Changing a nanobody against a Weissella metal-sulfur cluster biosynthetic enzyme

Target sequence: MLLRAEIAARLATVEDPELRCDIVALGLIYNIEVVNQQAIITLTWTMLGCPLTDLLEKRIRRAVLASSAIELVAFRVVWTPRWHKDMMTPYAKMLLGVK

Starting nanobody: QVQLVESGGGLVQAGGSLRLSCAASGFTGPVWRMEWYRQAPGKEREGLALILDPGHGTRYADSVKGRFTISRDNAKNTVYLQMNSLKPEDTAVYYCNVYTVSESGPFEDYWGQGTQVTVSA

The nanobody started out against the N-terminal helix of this Weissella enzyme, around target A5, A8, A9 and A12, and also reached target E15, D22 and the T89-P90-Y91 stretch. All structures and outcomes here were computed, with nothing measured. Numbering runs sequentially along each chain rather than by an antibody scheme. Changes always refer to the binder, and each design was built on the current lead.

1. With G29->T and P30->S in CDR1 and E46->Y in the framework, predicted binding rose above the starting design's. Binder Y46 packed against target M94, where glutamate had made no lasting contact. S30 only brushed target M1, L2 and A5, which proline had packed against, and T29 lost glycine's faint touch on target M1. An aromatic ring against methionine was a plausible gain, though it was not isolated. All three changes were kept.

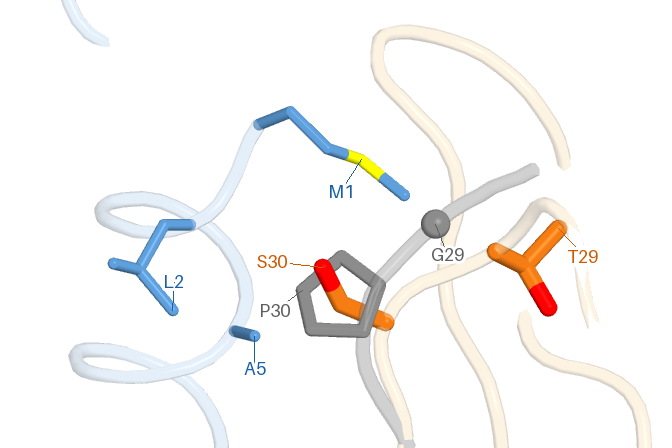
P30->S and G29->T near target M1, L2 and A5, with old side chains gray, new ones orange and target residues blue. Only one of the repeated predictions is pictured each time, with dashes for its possible hydrogen bonds; the description keeps to bonds found in a majority of the models.

2. As for framework G47->R, the binder was predicted to bind about as well as before. Glycine had grazed target M94. Arginine packed against target Y91, but binder Y37 lost its hydrogen bond to that residue's backbone and binder L50 lost its packing there. It looked like an even trade, and the current lead stayed.

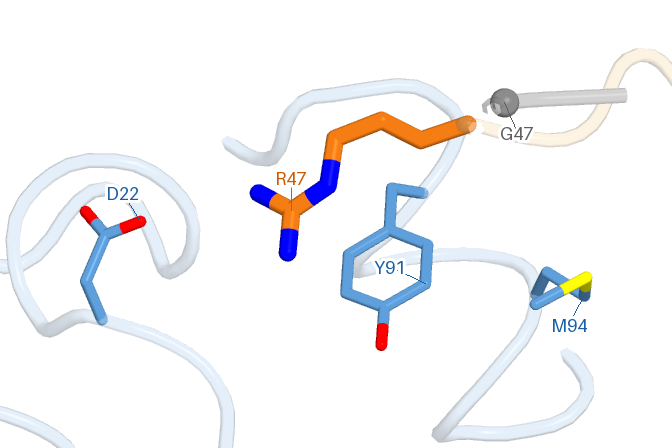
G47->R with target D22, Y91 and M94.

3. With S30->L in CDR1 and L52->K in CDR2, modelled binding was greatly diminished. No reliable complex emerged, so the new contacts were unknown. Binder S30 had brushed the target's N-terminus and L52 had packed against target A12. A charge may have suited that small nonpolar spot poorly, but either change could have been responsible.

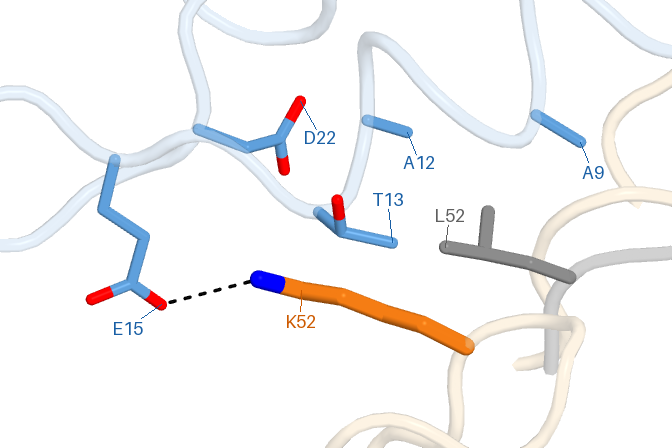
L52->K with target A9, A12, T13, E15 and D22.

4. The CDR3 variant S104->A performed on par with the current lead in the prediction. Both side chains only grazed target R4, so the hydroxyl seemed dispensable. Binder E103 picked up packing on target L2 without any clear benefit, and the change was not kept.

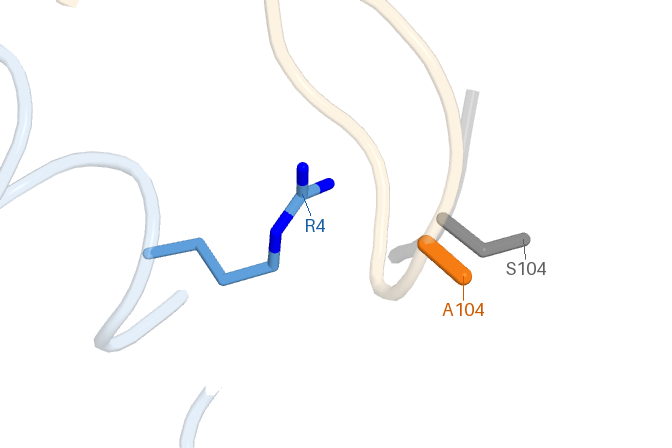
S104->A beside target R4.

5. Under L52->Y in CDR2, predicted binding was much worse. Leucine had rested on target A12, while the tyrosine variant could not be placed with confidence. Since this change came alone, it suggested that the space over that alanine suited a compact aliphatic side chain better than a large ring.

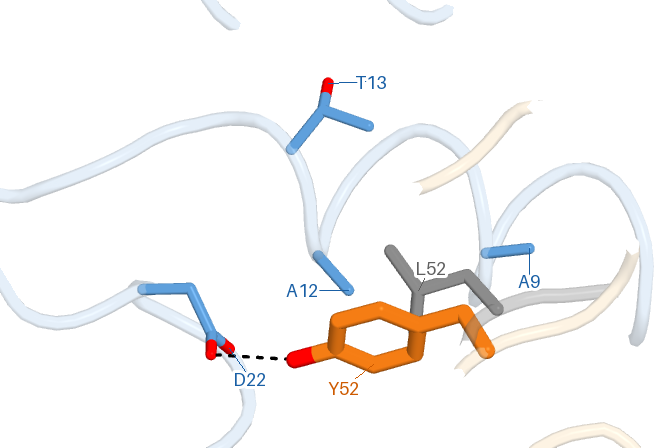
L52->Y with target A9, A12, T13 and D22.

6. V101->E and S104->Q, both in CDR3, left a far weaker predicted binder. Valine had packed against target R4 and A5, and serine had lain at the edge of target R4. Glutamate might seem a natural partner for arginine, but no dependable binding geometry was found, and the two changes could not be separated.

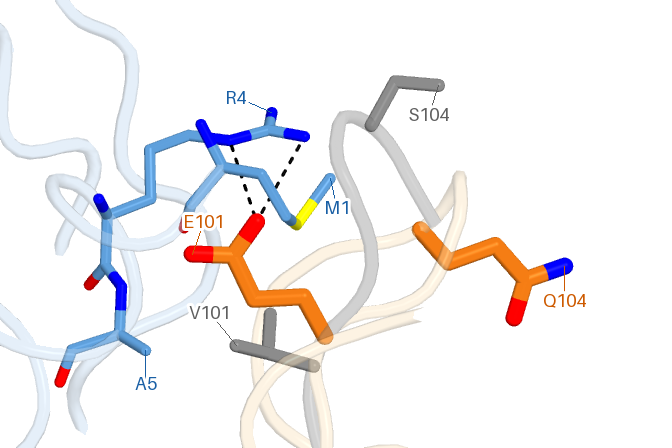
V101->E and S104->Q with target M1, R4 and A5.

7. With Y99->D in CDR3, binding was expected to fall far below the current lead's. Tyrosine had packed against target T89, whereas aspartate held no contact. Binder F107 also came off target A8, so the ring at 99 may have supported the rest of the loop as well.

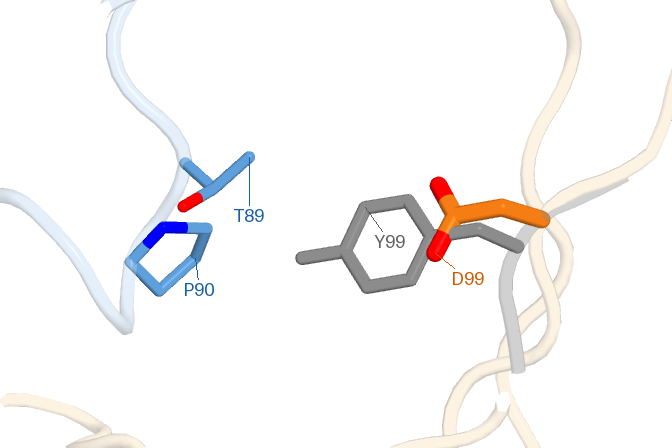
Y99->D with target T89 and P90.

8. As for Y99->F with V101->D in CDR3, the binder ended up much worse in the model. Phenylalanine kept the packing on target T89. Aspartate formed a salt bridge with target R4 and contacted target L2, but gave up valine's contact with target A5. The cost of stripping water from a carboxylate may have outweighed the ion pair, although the missing tyrosine hydroxyl could also have mattered.

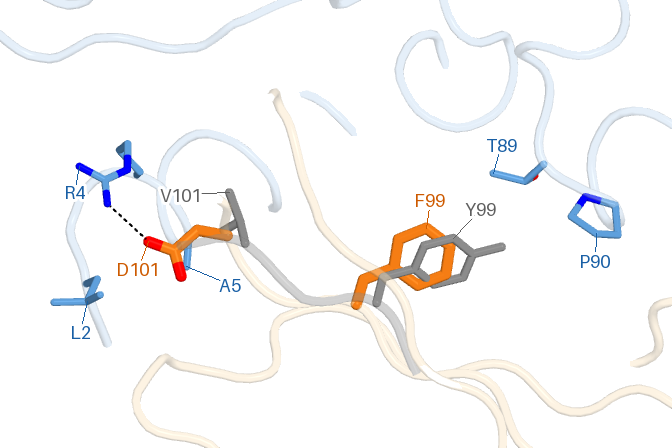
V101->D and Y99->F with target L2, R4, A5, T89 and P90.

9. In the presence of E103->Y in CDR3, predicted binding was diminished. Glutamate had lightly touched target M1 and R4. Tyrosine packed against target M1, as binder T29 now did too. The added packing did not explain the decline, though losing a negative charge near target R4 might have.

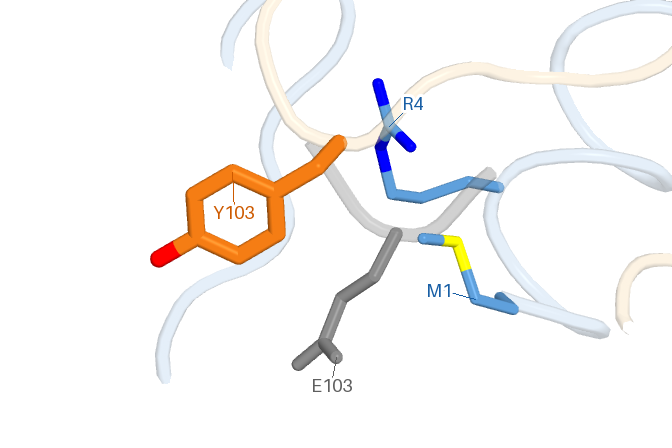
E103->Y with target M1 and R4.

10. The variant with D53->S in CDR2 and S104->G in CDR3 was predicted to outperform the current lead. Before and after, position 53 only skimmed target A9 and position 104 target R4, so the contacts offered no explanation. Removing a charge beside alanine, or freeing the CDR3 backbone, could have helped. Both changes were carried forward.

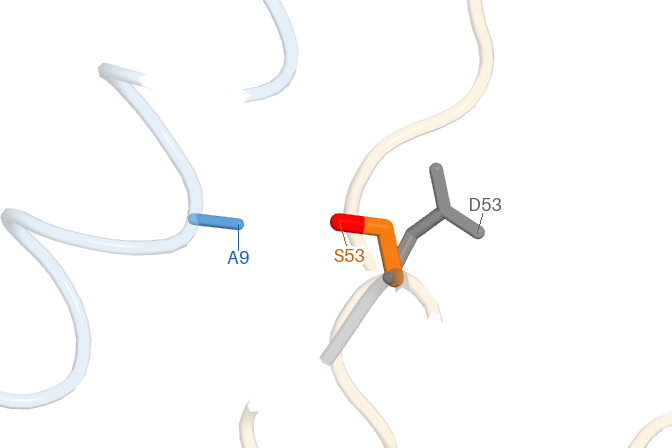
D53->S beside target A9.

11. Under F107->I in CDR3, computed binding was worse. Phenylalanine had packed against target A8 and I32, and isoleucine made no persistent contact. Binder H56 gained packing on target T13, which did not compensate. Being hydrophobic was apparently not enough here without the ring's reach.

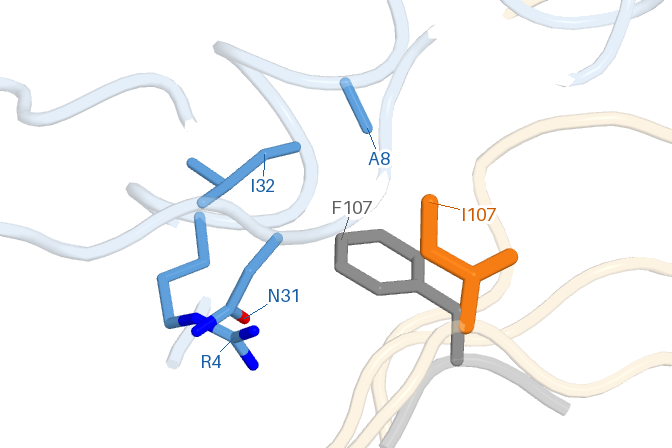
F107->I with target R4, A8, N31 and I32.

12. S30->F in CDR1, G47->D in the framework and F107->V in CDR3 left a much weaker binder by prediction. The old residues had packed on target L2, grazed target M94 and packed on target A8 and I32, respectively. No trustworthy complex was obtained. Shortening 107 was a suspect after design 11, but the other changes may have contributed.

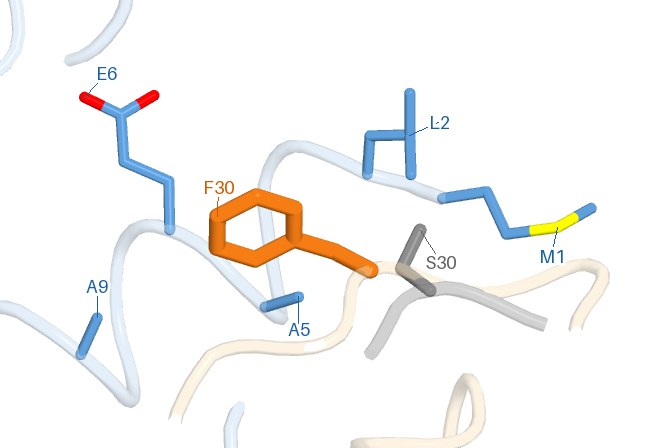
S30->F with target M1, L2, A5, E6 and A9.

13. With V101->M, S102->A and F107->R, all in CDR3, binding was expected to drop sharply. Methionine kept the packing on target R4 and A5, and alanine kept the backbone hydrogen bond to target R4. Arginine left target A8 and I32 for target T89. Binder G105 lost its backbone bond to target R4, while H56 gained a hydrogen bond to target E6. Vacating the nonpolar patch was the likeliest cause, though not an isolated one.

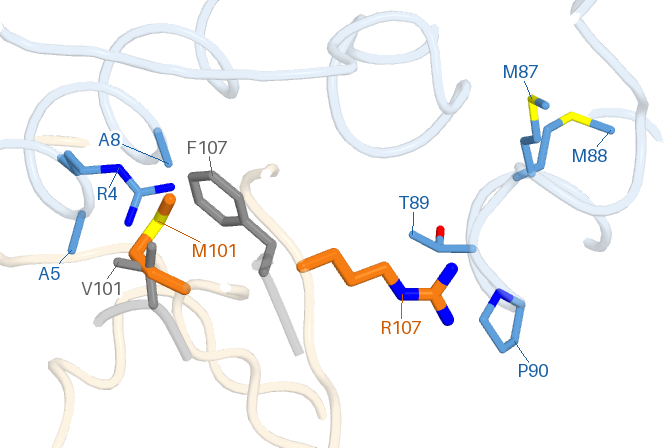
F107->R and V101->M with target R4, A5, A8, M87, M88, T89 and P90.

14. As for S53->P in CDR2, the binder fared far worse in the prediction, with no credible docked arrangement. Serine had only skimmed target A9, so there was little contact to lose. Proline restricts the backbone and removes its amide hydrogen, which may have distorted the loop carrying binder L52 and H56.

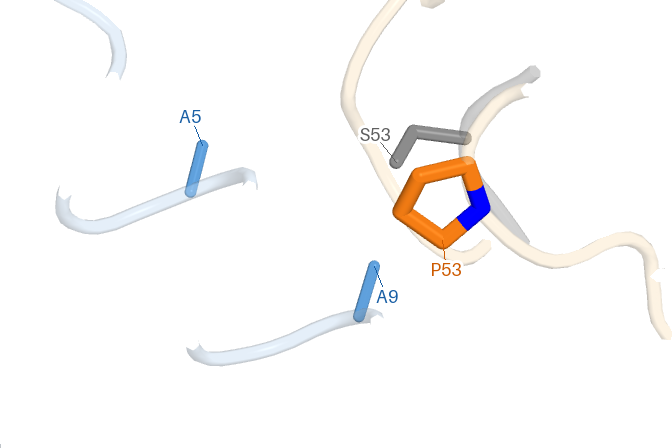
S53->P laid onto the earlier design's pose, with target A5 and A9.

15. With S30->D in CDR1 and Y99->S and F107->P in CDR3, modelled binding was severely diminished. The old residues had packed against target L2, T89, and A8 and I32, respectively, and the new ones could not be placed reliably. Removing both rings fitted the losses in designs 7 and 11, without showing each change's share.

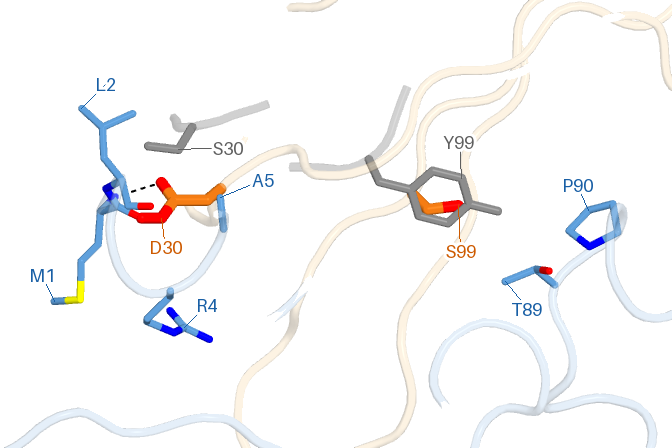
S30->D and Y99->S with target M1, L2, R4, A5, T89 and P90.

16. The CDR3 variant P106->S performed better than the current lead in the prediction. Proline had made no stable contact, and serine just reached target Y30 and N31. Binder W32 gained packing on target A12, while H56 packed on target T13 and hydrogen-bonded to target E6. Binder V101 lost target A5, and G105 lost its backbone bond to target R4. A more flexible loop probably let the interface resettle, and the change was kept.

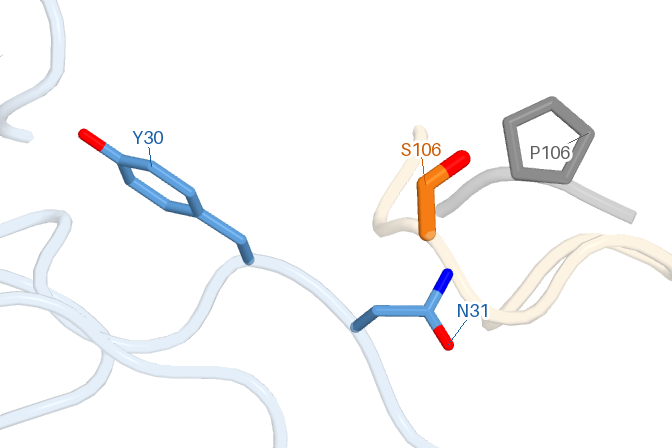
P106->S with target Y30 and N31.

17. Under D109->S in CDR3, predicted binding was essentially unaffected. Neither residue held a contact with the target, so this charge seemed to matter little. The current lead stayed.

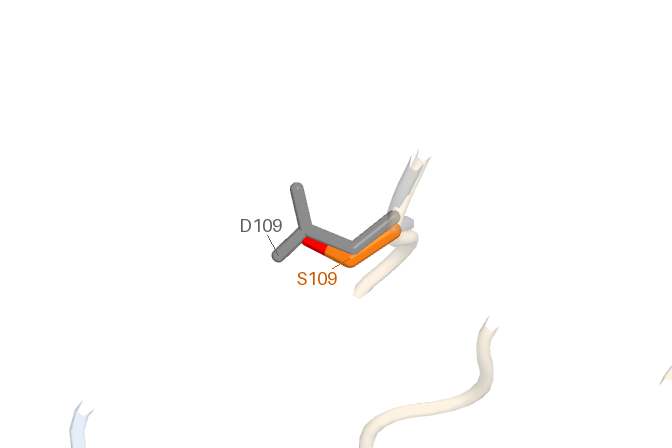
D109->S, with no target residue close enough to be drawn.

18. F107->G in CDR3 left a far weaker predicted binder. In the current lead, the ring had packed against target A8, V24, I29 and I32. Without it, no convincing complex emerged, consistent with phenylalanine anchoring the loop in that hydrophobic cluster.

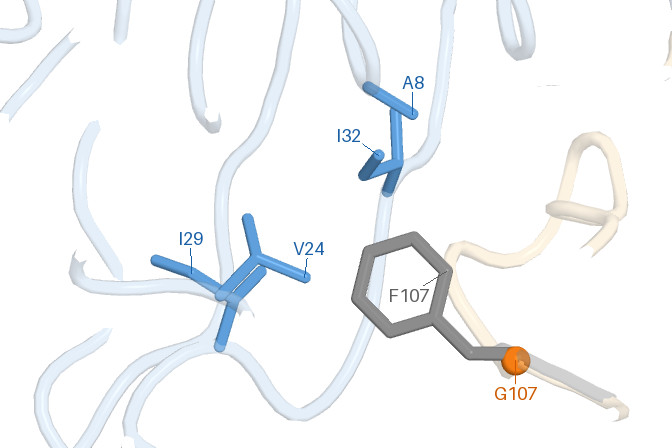
F107->G laid onto the earlier design's pose, with target A8, V24, I29 and I32.

19. With framework Y46->E and CDR3 Y99->L and G104->L, binding was expected to decrease steeply. Glutamate only brushed target M94, where tyrosine had packed, and leucine at 99 lost target T89. Position 104 kept its backbone hydrogen bond to target N31 and binder G105 added another, but binder W111 came off target P90. The lost aromatic packing probably outweighed the extra bond, though no single change could be blamed.

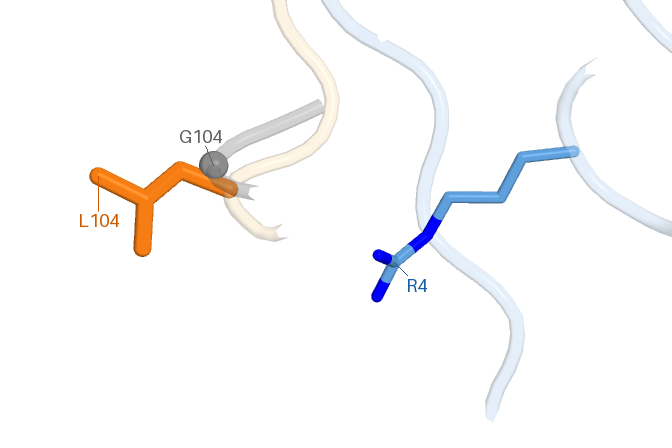
G104->L beside target R4.

The best overall was design 16, predicted to bind far better than the start and modelled with a confident interface. It carried G29->T, P30->S, E46->Y, D53->S, S104->G and P106->S.

Final nanobody: QVQLVESGGGLVQAGGSLRLSCAASGFTTSVWRMEWYRQAPGKERYGLALILSPGHGTRYADSVKGRFTISRDNAKNTVYLQMNSLKPEDTAVYYCNVYTVSEGGSFEDYWGQGTQVTVSA

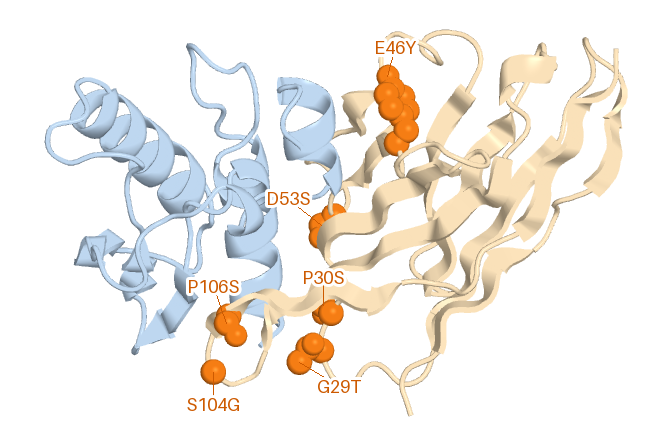
The whole final complex, with the target pale blue, the binder pale orange and side chains that differ from the start as orange spheres.

For this target, the predictions favored aromatic rings on the nonpolar patches and a compact side chain against the helix. The clearest cases were binder F107 on target A8, V24, I29 and I32, binder Y99 on target T89, and binder L52 on target A12. Binder Y46 on target M94 and V101 on target R4 also looked useful, but were only changed in combinations.

The models also favored a pliable CDR3, with S106 and possibly G104. In the final complex, the backbone of binder residues 102 to 105 hydrogen-bonded to target R4, N31 and I32.

Other contacts were retained but never tested by a change. Binder W32 and H56 lay along the helix, and R33 and R59 formed salt bridges with target D22 and E15. Binder Y37, L50 and W111 covered target P90 and Y91.

The predictions argued against smaller side chains at 99 or 107, tyrosine at 52 or 103, proline at 53 and, less certainly, an acid at 101. An added salt bridge or extra packing did not by itself ensure better predicted binding.